# Fitting an antibody to a basic helix-turn-helix surface

Lysine and arginine side chains pose a double problem for a binder: their tips are positively charged, while their long stems are largely hydrocarbon. Several lie across the helices, strands and loops of this site on a helix-turn-helix domain-containing protein from Eubacteriales.

Target sequence: METLGRNSRRDSNTVPLWHRYALTITEAAKVFGIGEKQIRHMIQEPGCSYVMYVGRKALIKREPFEEFLKTVVYL

Starting antibody Fv: VH: QVQLQQWGAGLLKPSETLSLTCGVYGESVGDDDWSWVRQPPGKRLEWIGEIFEGGSADYHPSLKSRVTISLDMSKNQFSLNLTSVTAADTAVYFCARQDWGKALALDPWGQGTLVTVSS VL: DIQMTQSPSFVSASVGDRVTITCRASQGIRNSLAWYQQKPGKAPKLVIYAASKLQSGVPSRFSGSGSGTEFTLTISSLQPEDFATYYCQHNYDLSSFGQGTKLEIK

Backbone model:
Amino acid sequence: METLGRNSRRDSNTVPLWHRYALTITEAAKVFGIGEKQIRHMIQEPGCSYVMYVGRKALIKREPFEEFLKTVVYL
Amino acid sequence: QVQLQQWGAGLLKPSETLSLTCGVYGESVGDDDWSWVRQPPGKRLEWIGEIFEGGSADYHPSLKSRVTISLDMSKNQFSLNLTSVTAADTAVYFCARQDWGKALALDPWGQGTLVTVSS
Amino acid sequence: DIQMTQSPSFVSASVGDRVTITCRASQGIRNSLAWYQQKPGKAPKLVIYAASKLQSGVPSRFSGSGSGTEFTLTISSLQPEDFATYYCQHNYDLSSFGQGTKLEIK
Repeated sequence: METLGRNSRRDSNTVPLWHRYALTITEAAKVFGIGEKQIRHMIQEPGCSYVMYVGRKALIKREPFEEFLKTVVYL
Repeated sequence: QVQLQQWGAGLLKPSETLSLTCGVYGESVGDDDWSWVRQPPGKRLEWIGEIFEGGSADYHPSLKSRVTISLDMSKNQFSLNLTSVTAADTAVYFCARQDWGKALALDPWGQGTLVTVSS
Repeated sequence: DIQMTQSPSFVSASVGDRVTITCRASQGIRNSLAWYQQKPGKAPKLVIYAASKLQSGVPSRFSGSGSGTEFTLTISSLQPEDFATYYCQHNYDLSSFGQGTKLEIK
């Protein structure tokens, strides 16, 4: 049984990845089981609905990405 | 503007380990992906491998067993290690940024380091 | 493993000529194709990225086209400073370079 001590329950960034609005490409790769380089190429498609940028950093918007994946058969 | 500066030993004996470092200035190593490329004298550019911002790496299959690319977030650097070198590893080695905003095109490049493997 | 075949290997041309260099991928790479110019003793310089987009600071006489498996670099009016070796590169799966095209000015 894991301890539920105060430090283990109190995190400033504890939102689980599957609940976050925005994911890094590395995080999205973990959540969705899609290779990092594949995601990097997918965001290059014109009109990509699920990428956003904070400065130079590309982030994946989780819900739009989930909607995109529902319609795709091959990546 | 982002600039890359590279350093490391340029003269090796066979069986030694090539070790090069690329310093990144004007950007965090966590903001893009990074590549190593080499060019044997008078020959084509040869891709060695890449490291992603999260620390995972891909390597050319012919070098995979001997090559390691690493990030150092605290120094804002990335590095190349190539073990068991031979004369065939003599080349100019370049580091480069793999720009997410440019379909992973390489820009900028480091200045290049000639590595010579002697007998 | 995606192979890049670049042609021609050499071009001899005069100032003012139109020069076209072709790169073919062994399988589709979408637009993940870049063109580099390399002068002797120097690092390569990005010319075209995403198959057709001109890098900042590169003269507008350079252009790129193509998608999928067939790509071209065109120099519309060759200048003396364009003497160099040109490489294409895909970065779709792993990565590889074409063998290069040496452009010589007559």

All structures and outcomes here come from computation, not experiment. Binder residues are labelled HC (heavy chain) or LC (light chain) and numbered sequentially along each chain; residues without these labels belong to the target. Each variant is built on and compared with the reference, the best design so far.

## Facing target Arg40

Problem. Suppose HC Glu53 to Arg were introduced. What would happen to binding?

Solution. It would probably weaken. In CDR-H2, HC Glu53 hydrogen-bonds to Thr26 and forms salt bridges with Arg40 and Lys57. The variant cannot be placed reliably, plausibly because a positive charge now faces positive partners.

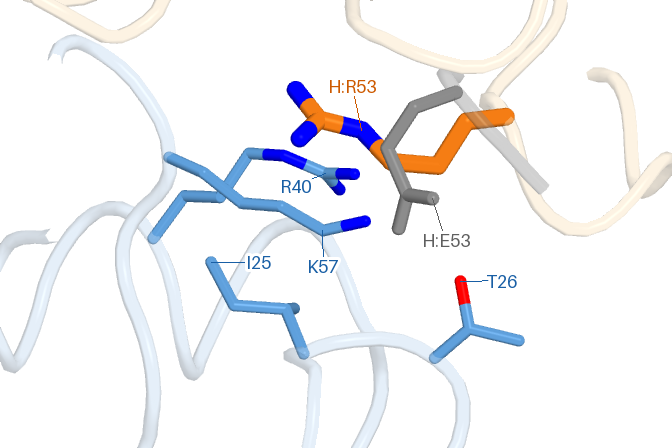
HC Glu53 to Arg near Thr26, Arg40 and Lys57, with the old side chain gray, the new one orange and target residues blue. The close-ups each come from a single predicted structure, whose polar contacts are dashed; the text follows the consensus of the predictions, so the two can differ.

Problem. Give a verdict on HC Asp33 to Tyr, HC Ala103 to Thr, LC Arg30 to Val and LC Tyr92 to Gln together: tighter, looser or the same?

Solution. Looser, by prediction. The replacements remove the charges that pair HC Asp33 with Arg40 and LC Arg30 with Glu45, along with the LC Tyr92 ring against His41. The new arrangement is uncertain, and no replacement can be blamed individually.

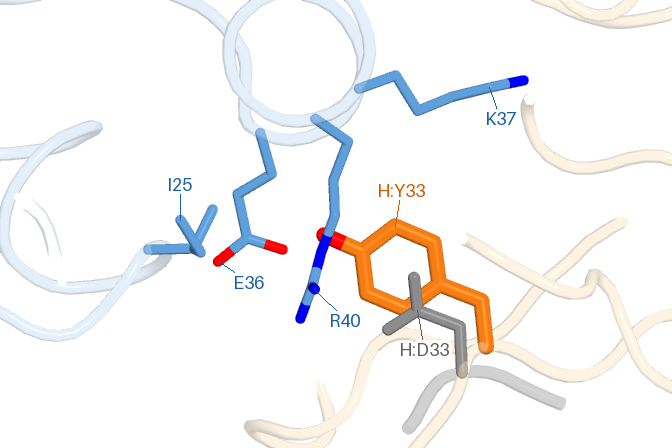
HC Asp33 to Tyr near Glu36, Lys37 and Arg40.

## Beside target Tyr53 and Arg56

Problem. State whether HC Gly101 to His is favourable for binding.

Solution. Favourable, in the model. Glycine at this CDR-H3 position makes no lasting contact. Histidine rests against Tyr53 and Arg56 and hydrogen-bonds to the Arg56 backbone, suggesting that a polar ring suits this unused surface. This variant becomes the reference.

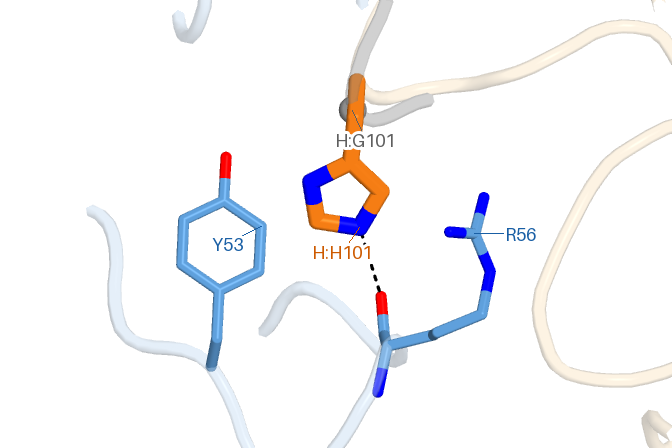
HC Gly101 to His beside Tyr53 and Arg56.

## Around target Lys37

Problem. Say whether combining HC Gly30 to Asp, HC Phe52 to Met, HC Ser56 to Pro and LC Asp93 to Thr raises binding.

Solution. It doesn't; predicted binding falls sharply. HC Phe52 lies against Glu36, Lys37 and Arg40, and HC Ser56 hydrogen-bonds to Glu36. The backbones of HC Gly30 and LC Asp93 bond to Lys57 and Lys37, respectively. Losing the ring or hydroxyl could matter, but no dependable structure emerges.

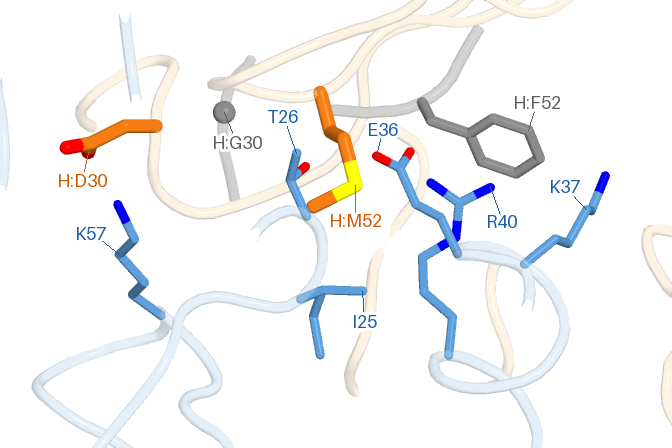
HC Phe52 to Met and HC Gly30 to Asp near Glu36, Lys37, Arg40 and Lys57.

Problem. Suppose HC Glu50 to Ile were introduced. How would binding respond?

Solution. It would likely weaken greatly. HC Glu50 both nestles against Lys37 and forms a salt bridge with it. Isoleucine offers only hydrocarbon, and the model finds no convincing fit, so the charge pair is probably important.

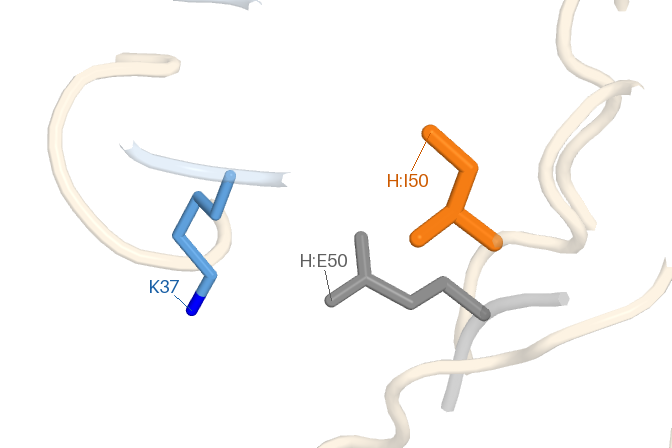
HC Glu50 to Ile beside Lys37.

Problem. Give a verdict on HC Glu50 to Ala, HC Glu53 to Val, HC Trp100 to Gln and LC Asp93 to Tyr together.

Solution. Much looser, as computed. The glutamates serving Lys37, Arg40 and Lys57 disappear, as does the tryptophan touching Ile25, Arg40, Lys57 and Ala58. The geometry is unresolved; lost charge pairing would fit earlier results but is not isolated here.

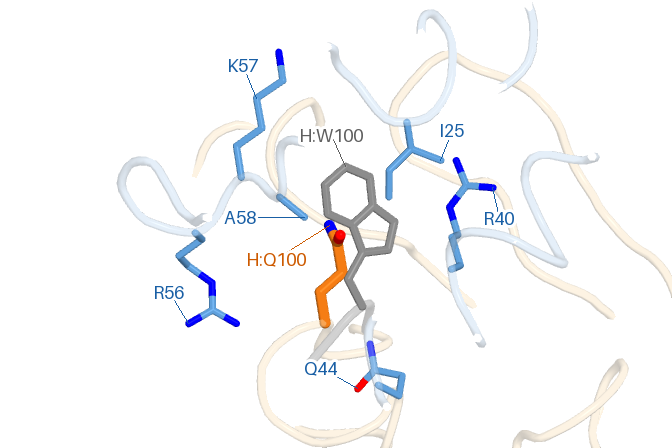
HC Trp100 to Gln near Ile25, Arg40, Lys57 and Ala58.

## Along the flanks, from target Gln44 to Glu36 and Arg56

Problem. State whether HC Lys102 to Gly is favourable.

Solution. Unfavourable, by prediction. The lysine only grazes Gln44, and glycine keeps no regular contact. Elsewhere, HC Glu27 loses its packing against Arg56 and HC Glu50 its packing against Lys37. The local contacts do not explain these shifts.

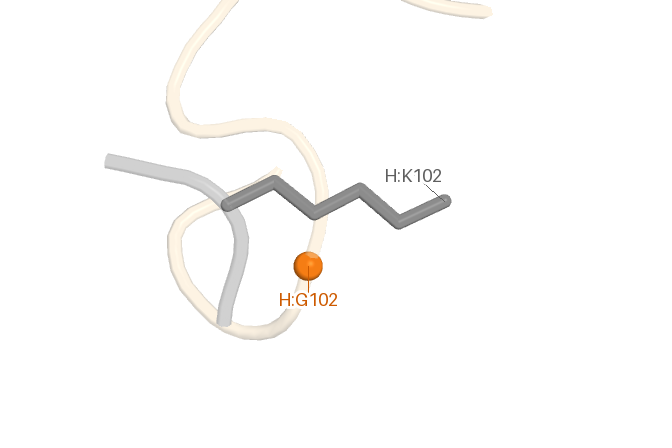
HC Lys102 to Gly, with no target residue close enough to draw.

Problem. Say whether combining HC Phe52 to Tyr, HC Ser56 to Arg, HC Leu104 to Glu and LC Leu94 to Tyr raises binding.

Solution. It doesn't; modelled binding drops. HC Arg56 gains a salt bridge to Glu36, and HC Glu104 gains one to Arg40. However, HC positions 50, 52 and 104 stop packing against Lys37, LC positions 93 and 94 lose their backbone bonds to it, and HC position 104 leaves His41. Uncovering Lys37 may cost more than the new pairs repay.

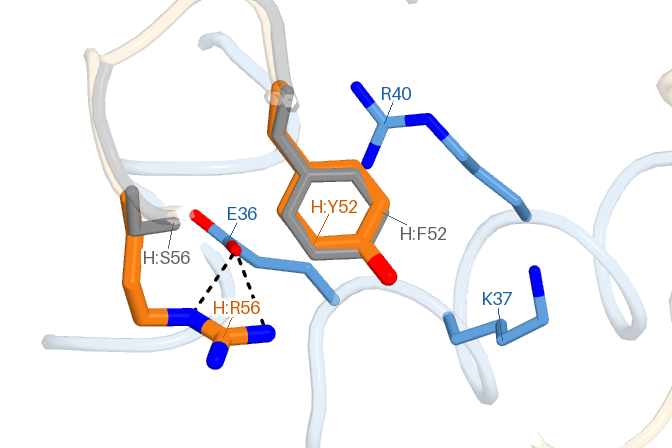
HC Phe52 to Tyr and HC Ser56 to Arg near Glu36, Lys37 and Arg40.

Problem. Suppose HC Asp31 to Glu, HC Ser56 to His, HC His101 to Asp and LC Tyr92 to Val were introduced together. What would happen?

Solution. Binding would probably weaken severely. The variant gives up the rings lying against Tyr53, Arg56 and His41, plus the hydroxyl bonded to Glu36. Its placement is unreliable, and losing HC His101 is only one possible cause.

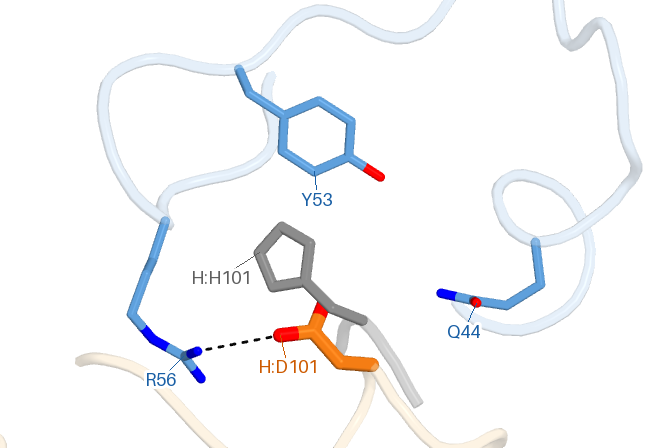
HC His101 to Asp near Gln44, Tyr53 and Arg56.

Problem. Give a verdict on HC Asp31 to Trp: tighter, looser or the same?

Solution. Looser, in the model. This CDR-H1 aspartate only brushes Arg56 and Lys57. Tryptophan presses against Arg56, but HC Glu27 stops doing so. The ring may simply displace a neighbour while removing a charge suited to this basic patch.

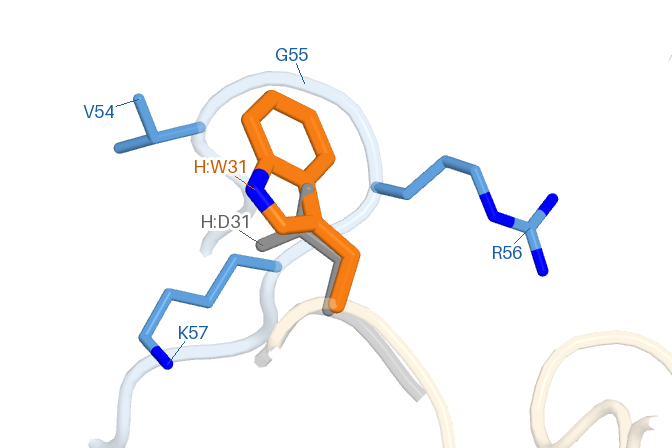
HC Asp31 to Trp near Arg56 and Lys57.

## The CDR3 loops over target His41 and Gln44

Problem. State whether HC Trp100 to Leu, HC Lys102 to Gly, HC Ala103 to Gly and LC Tyr92 to Asn are jointly favourable.

Solution. Strongly favourable, by prediction. HC Leu100 keeps the Arg40 contact and the backbone bond to Gln44, trading Ile25, Lys57 and Ala58 for Ile43. LC Asn92 retains its backbone bond to His41 but no longer packs there. LC Arg30 now does, and also hydrogen-bonds to Gln38, while HC Leu104 withdraws from Lys37.

Smaller side chains may let the loops settle better, though no replacement earns individual credit; HC Lys102 to Gly was unfavourable alone. All four carry forward in the new reference.

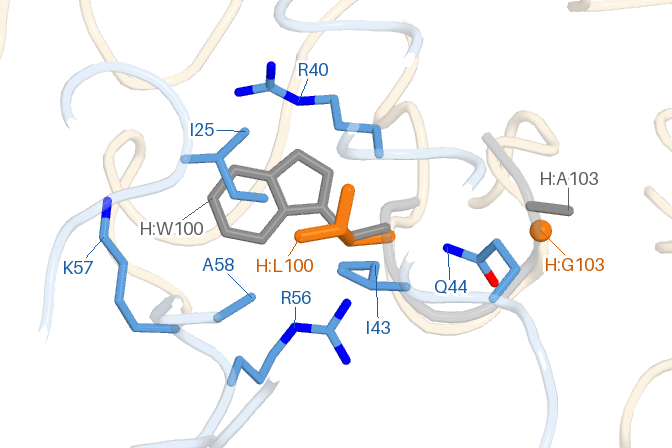
HC Trp100 to Leu and HC Ala103 to Gly near Ile25, Arg40, Ile43 and Gln44.

Problem. Say whether LC Asn92 to Glu raises binding.

Solution. It doesn't; predicted binding is about flat. Both residues hydrogen-bond to His41 through their backbone, which probably explains why the side chain matters little. The reference stands.

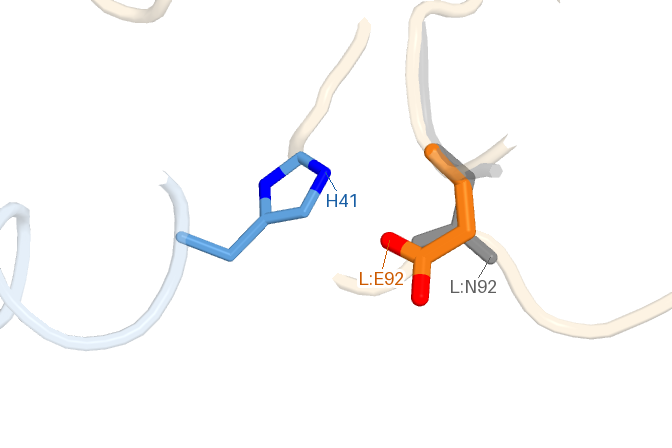
LC Asn92 to Glu beside His41.

## The helical face and the Arg56 loop of the target

Problem. Suppose HC Phe52 to Asn were introduced. What would become of binding?

Solution. It would likely weaken greatly. Phenylalanine provides a broad surface against Glu36, Lys37 and Arg40. Small, polar asparagine presumably cannot cover their stems, and the variant has no well-defined placement.

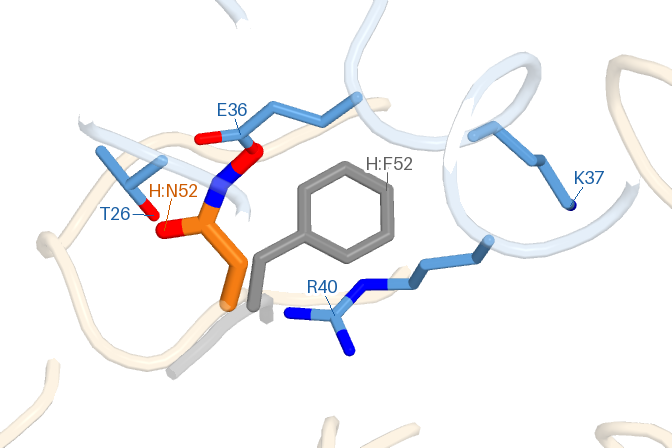
HC Phe52 to Asn near Glu36, Lys37 and Arg40.

Problem. Give a verdict on HC Arg97 to Lys.

Solution. Looser, as modelled. Either side chain puts positive charge near target Arg56, so the contacts do not explain the difference.

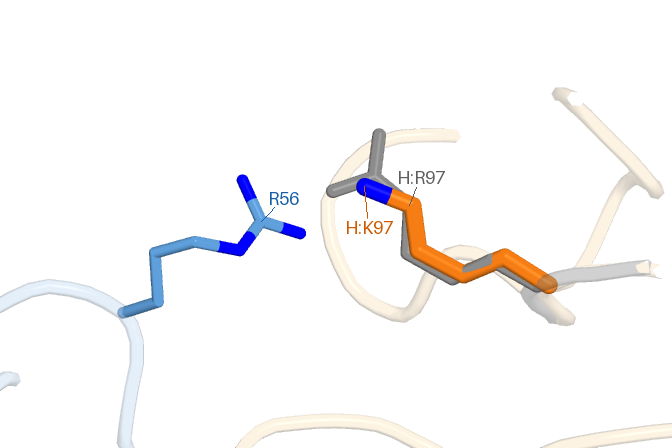
HC Arg97 to Lys near Arg56.

Problem. State whether LC Asn92 to Thr is favourable or unfavourable.

Solution. Neither; it looks neutral in the prediction. The backbone still bonds to His41 and now reaches Lys37, while LC Arg30 loses its Gln38 and His41 contacts. These changes may cancel, and the reference keeps asparagine.

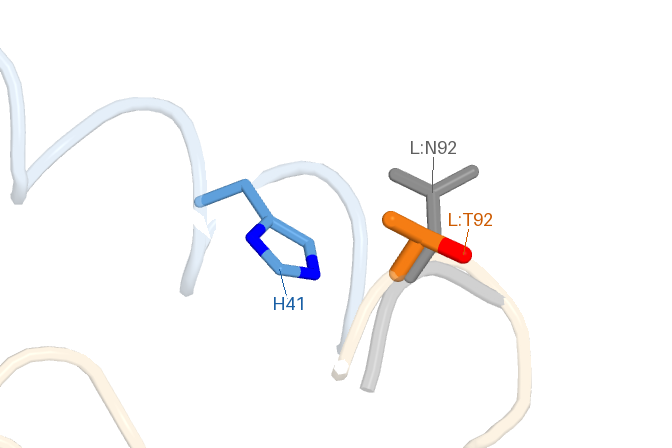
LC Asn92 to Thr beside His41.

Problem. Say whether combining HC Ser56 to Thr, HC Arg97 to Glu, HC Gly103 to Lys and LC Asn92 to Gly raises binding.

Solution. It doesn't; computed binding falls steeply. The original residues bond to Glu36, sit near Arg56, skim Gln44 and bond to His41, respectively. Removing the like charge near Arg56 does not rescue this combination, whose structure is too uncertain to reveal a cause.

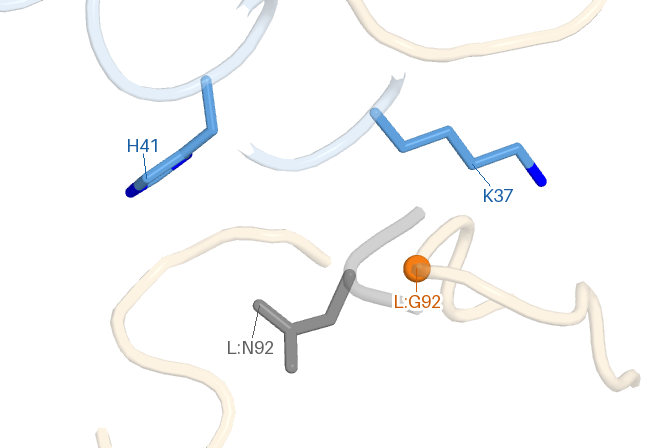
LC Asn92 to Gly near Lys37 and His41.

Problem. Suppose HC Glu53 to Ile were introduced. What would happen?

Solution. Binding would probably weaken greatly. Although it sits near acidic Glu36, the glutamate bonds to Thr26 and pairs with Arg40 and Lys57; isoleucine merely grazes Arg40. HC Gly30 also loses its bond to Lys57, and packing slips at HC Glu50 and HC Phe52. As with the arginine and valine variants, the missing carboxylate is a likely culprit.

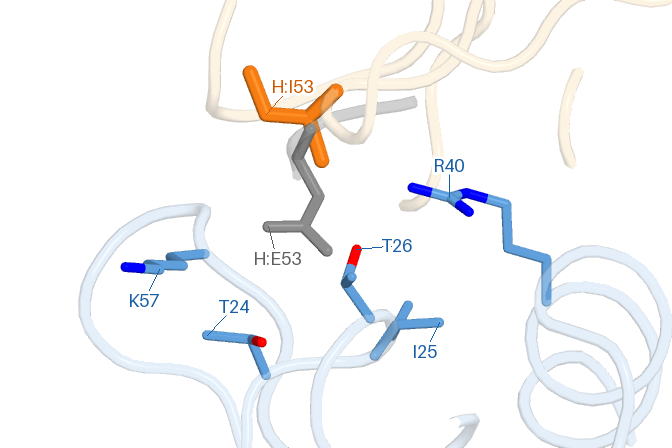
HC Glu53 to Ile near Thr26, Arg40 and Lys57.

## What this target asks of a binder

The best design carries HC Trp100 to Leu, HC Gly101 to His, HC Lys102 to Gly, HC Ala103 to Gly and LC Tyr92 to Asn. It is predicted to bind far better than the start, with moderate confidence in the modelled interface.

Final sequence: VH: QVQLQQWGAGLLKPSETLSLTCGVYGESVGDDDWSWVRQPPGKRLEWIGEIFEGGSADYHPSLKSRVTISLDMSKNQFSLNLTSVTAADTAVYFCARQDLHGGLALDPWGQGTLVTVSS VL: DIQMTQSPSFVSASVGDRVTITCRASQGIRNSLAWYQQKPGKAPKLVIYAASKLQSGVPSRFSGSGSGTEFTLTISSLQPEDFATYYCQHNNDLSSFGQGTKLEIK

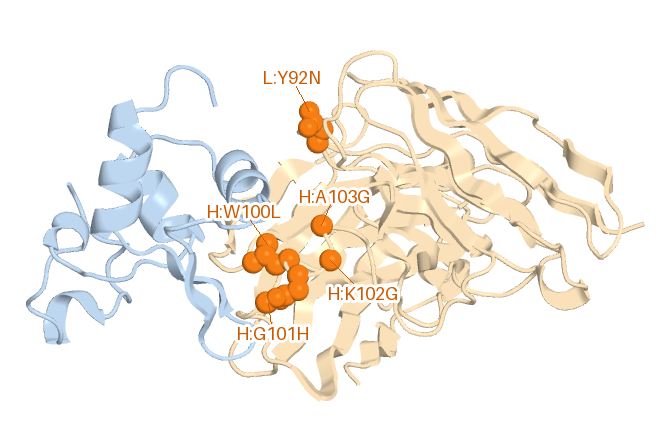
The final complex, with the target pale blue, the binder pale orange and side chains that differ from the start as orange spheres.

The predictions favour carboxylates facing the target's basic residues: HC Glu50 for Lys37, and HC Glu53 for Arg40 and Lys57. HC Glu27, Asp32 and Asp99 also pair with Arg56, and HC Asp33 with Arg40, though none is tested alone. Rings are favoured at HC Phe52, across the helical face, and at HC His101, against Tyr53 and Arg56.

Smaller residues at HC positions 100, 102 and 103 and LC position 92 are favoured as a set. In that setting, LC position 92 accepts asparagine, glutamate or threonine, each reaching His41 through its backbone.

The predictions argue against hydrophobic replacements for HC Glu50 or Glu53, positive charge at HC position 53, a small polar residue at HC 52, tryptophan at HC 31 and lysine at HC 97. They also caution against gaining salt bridges at the expense of the contacts around Lys37.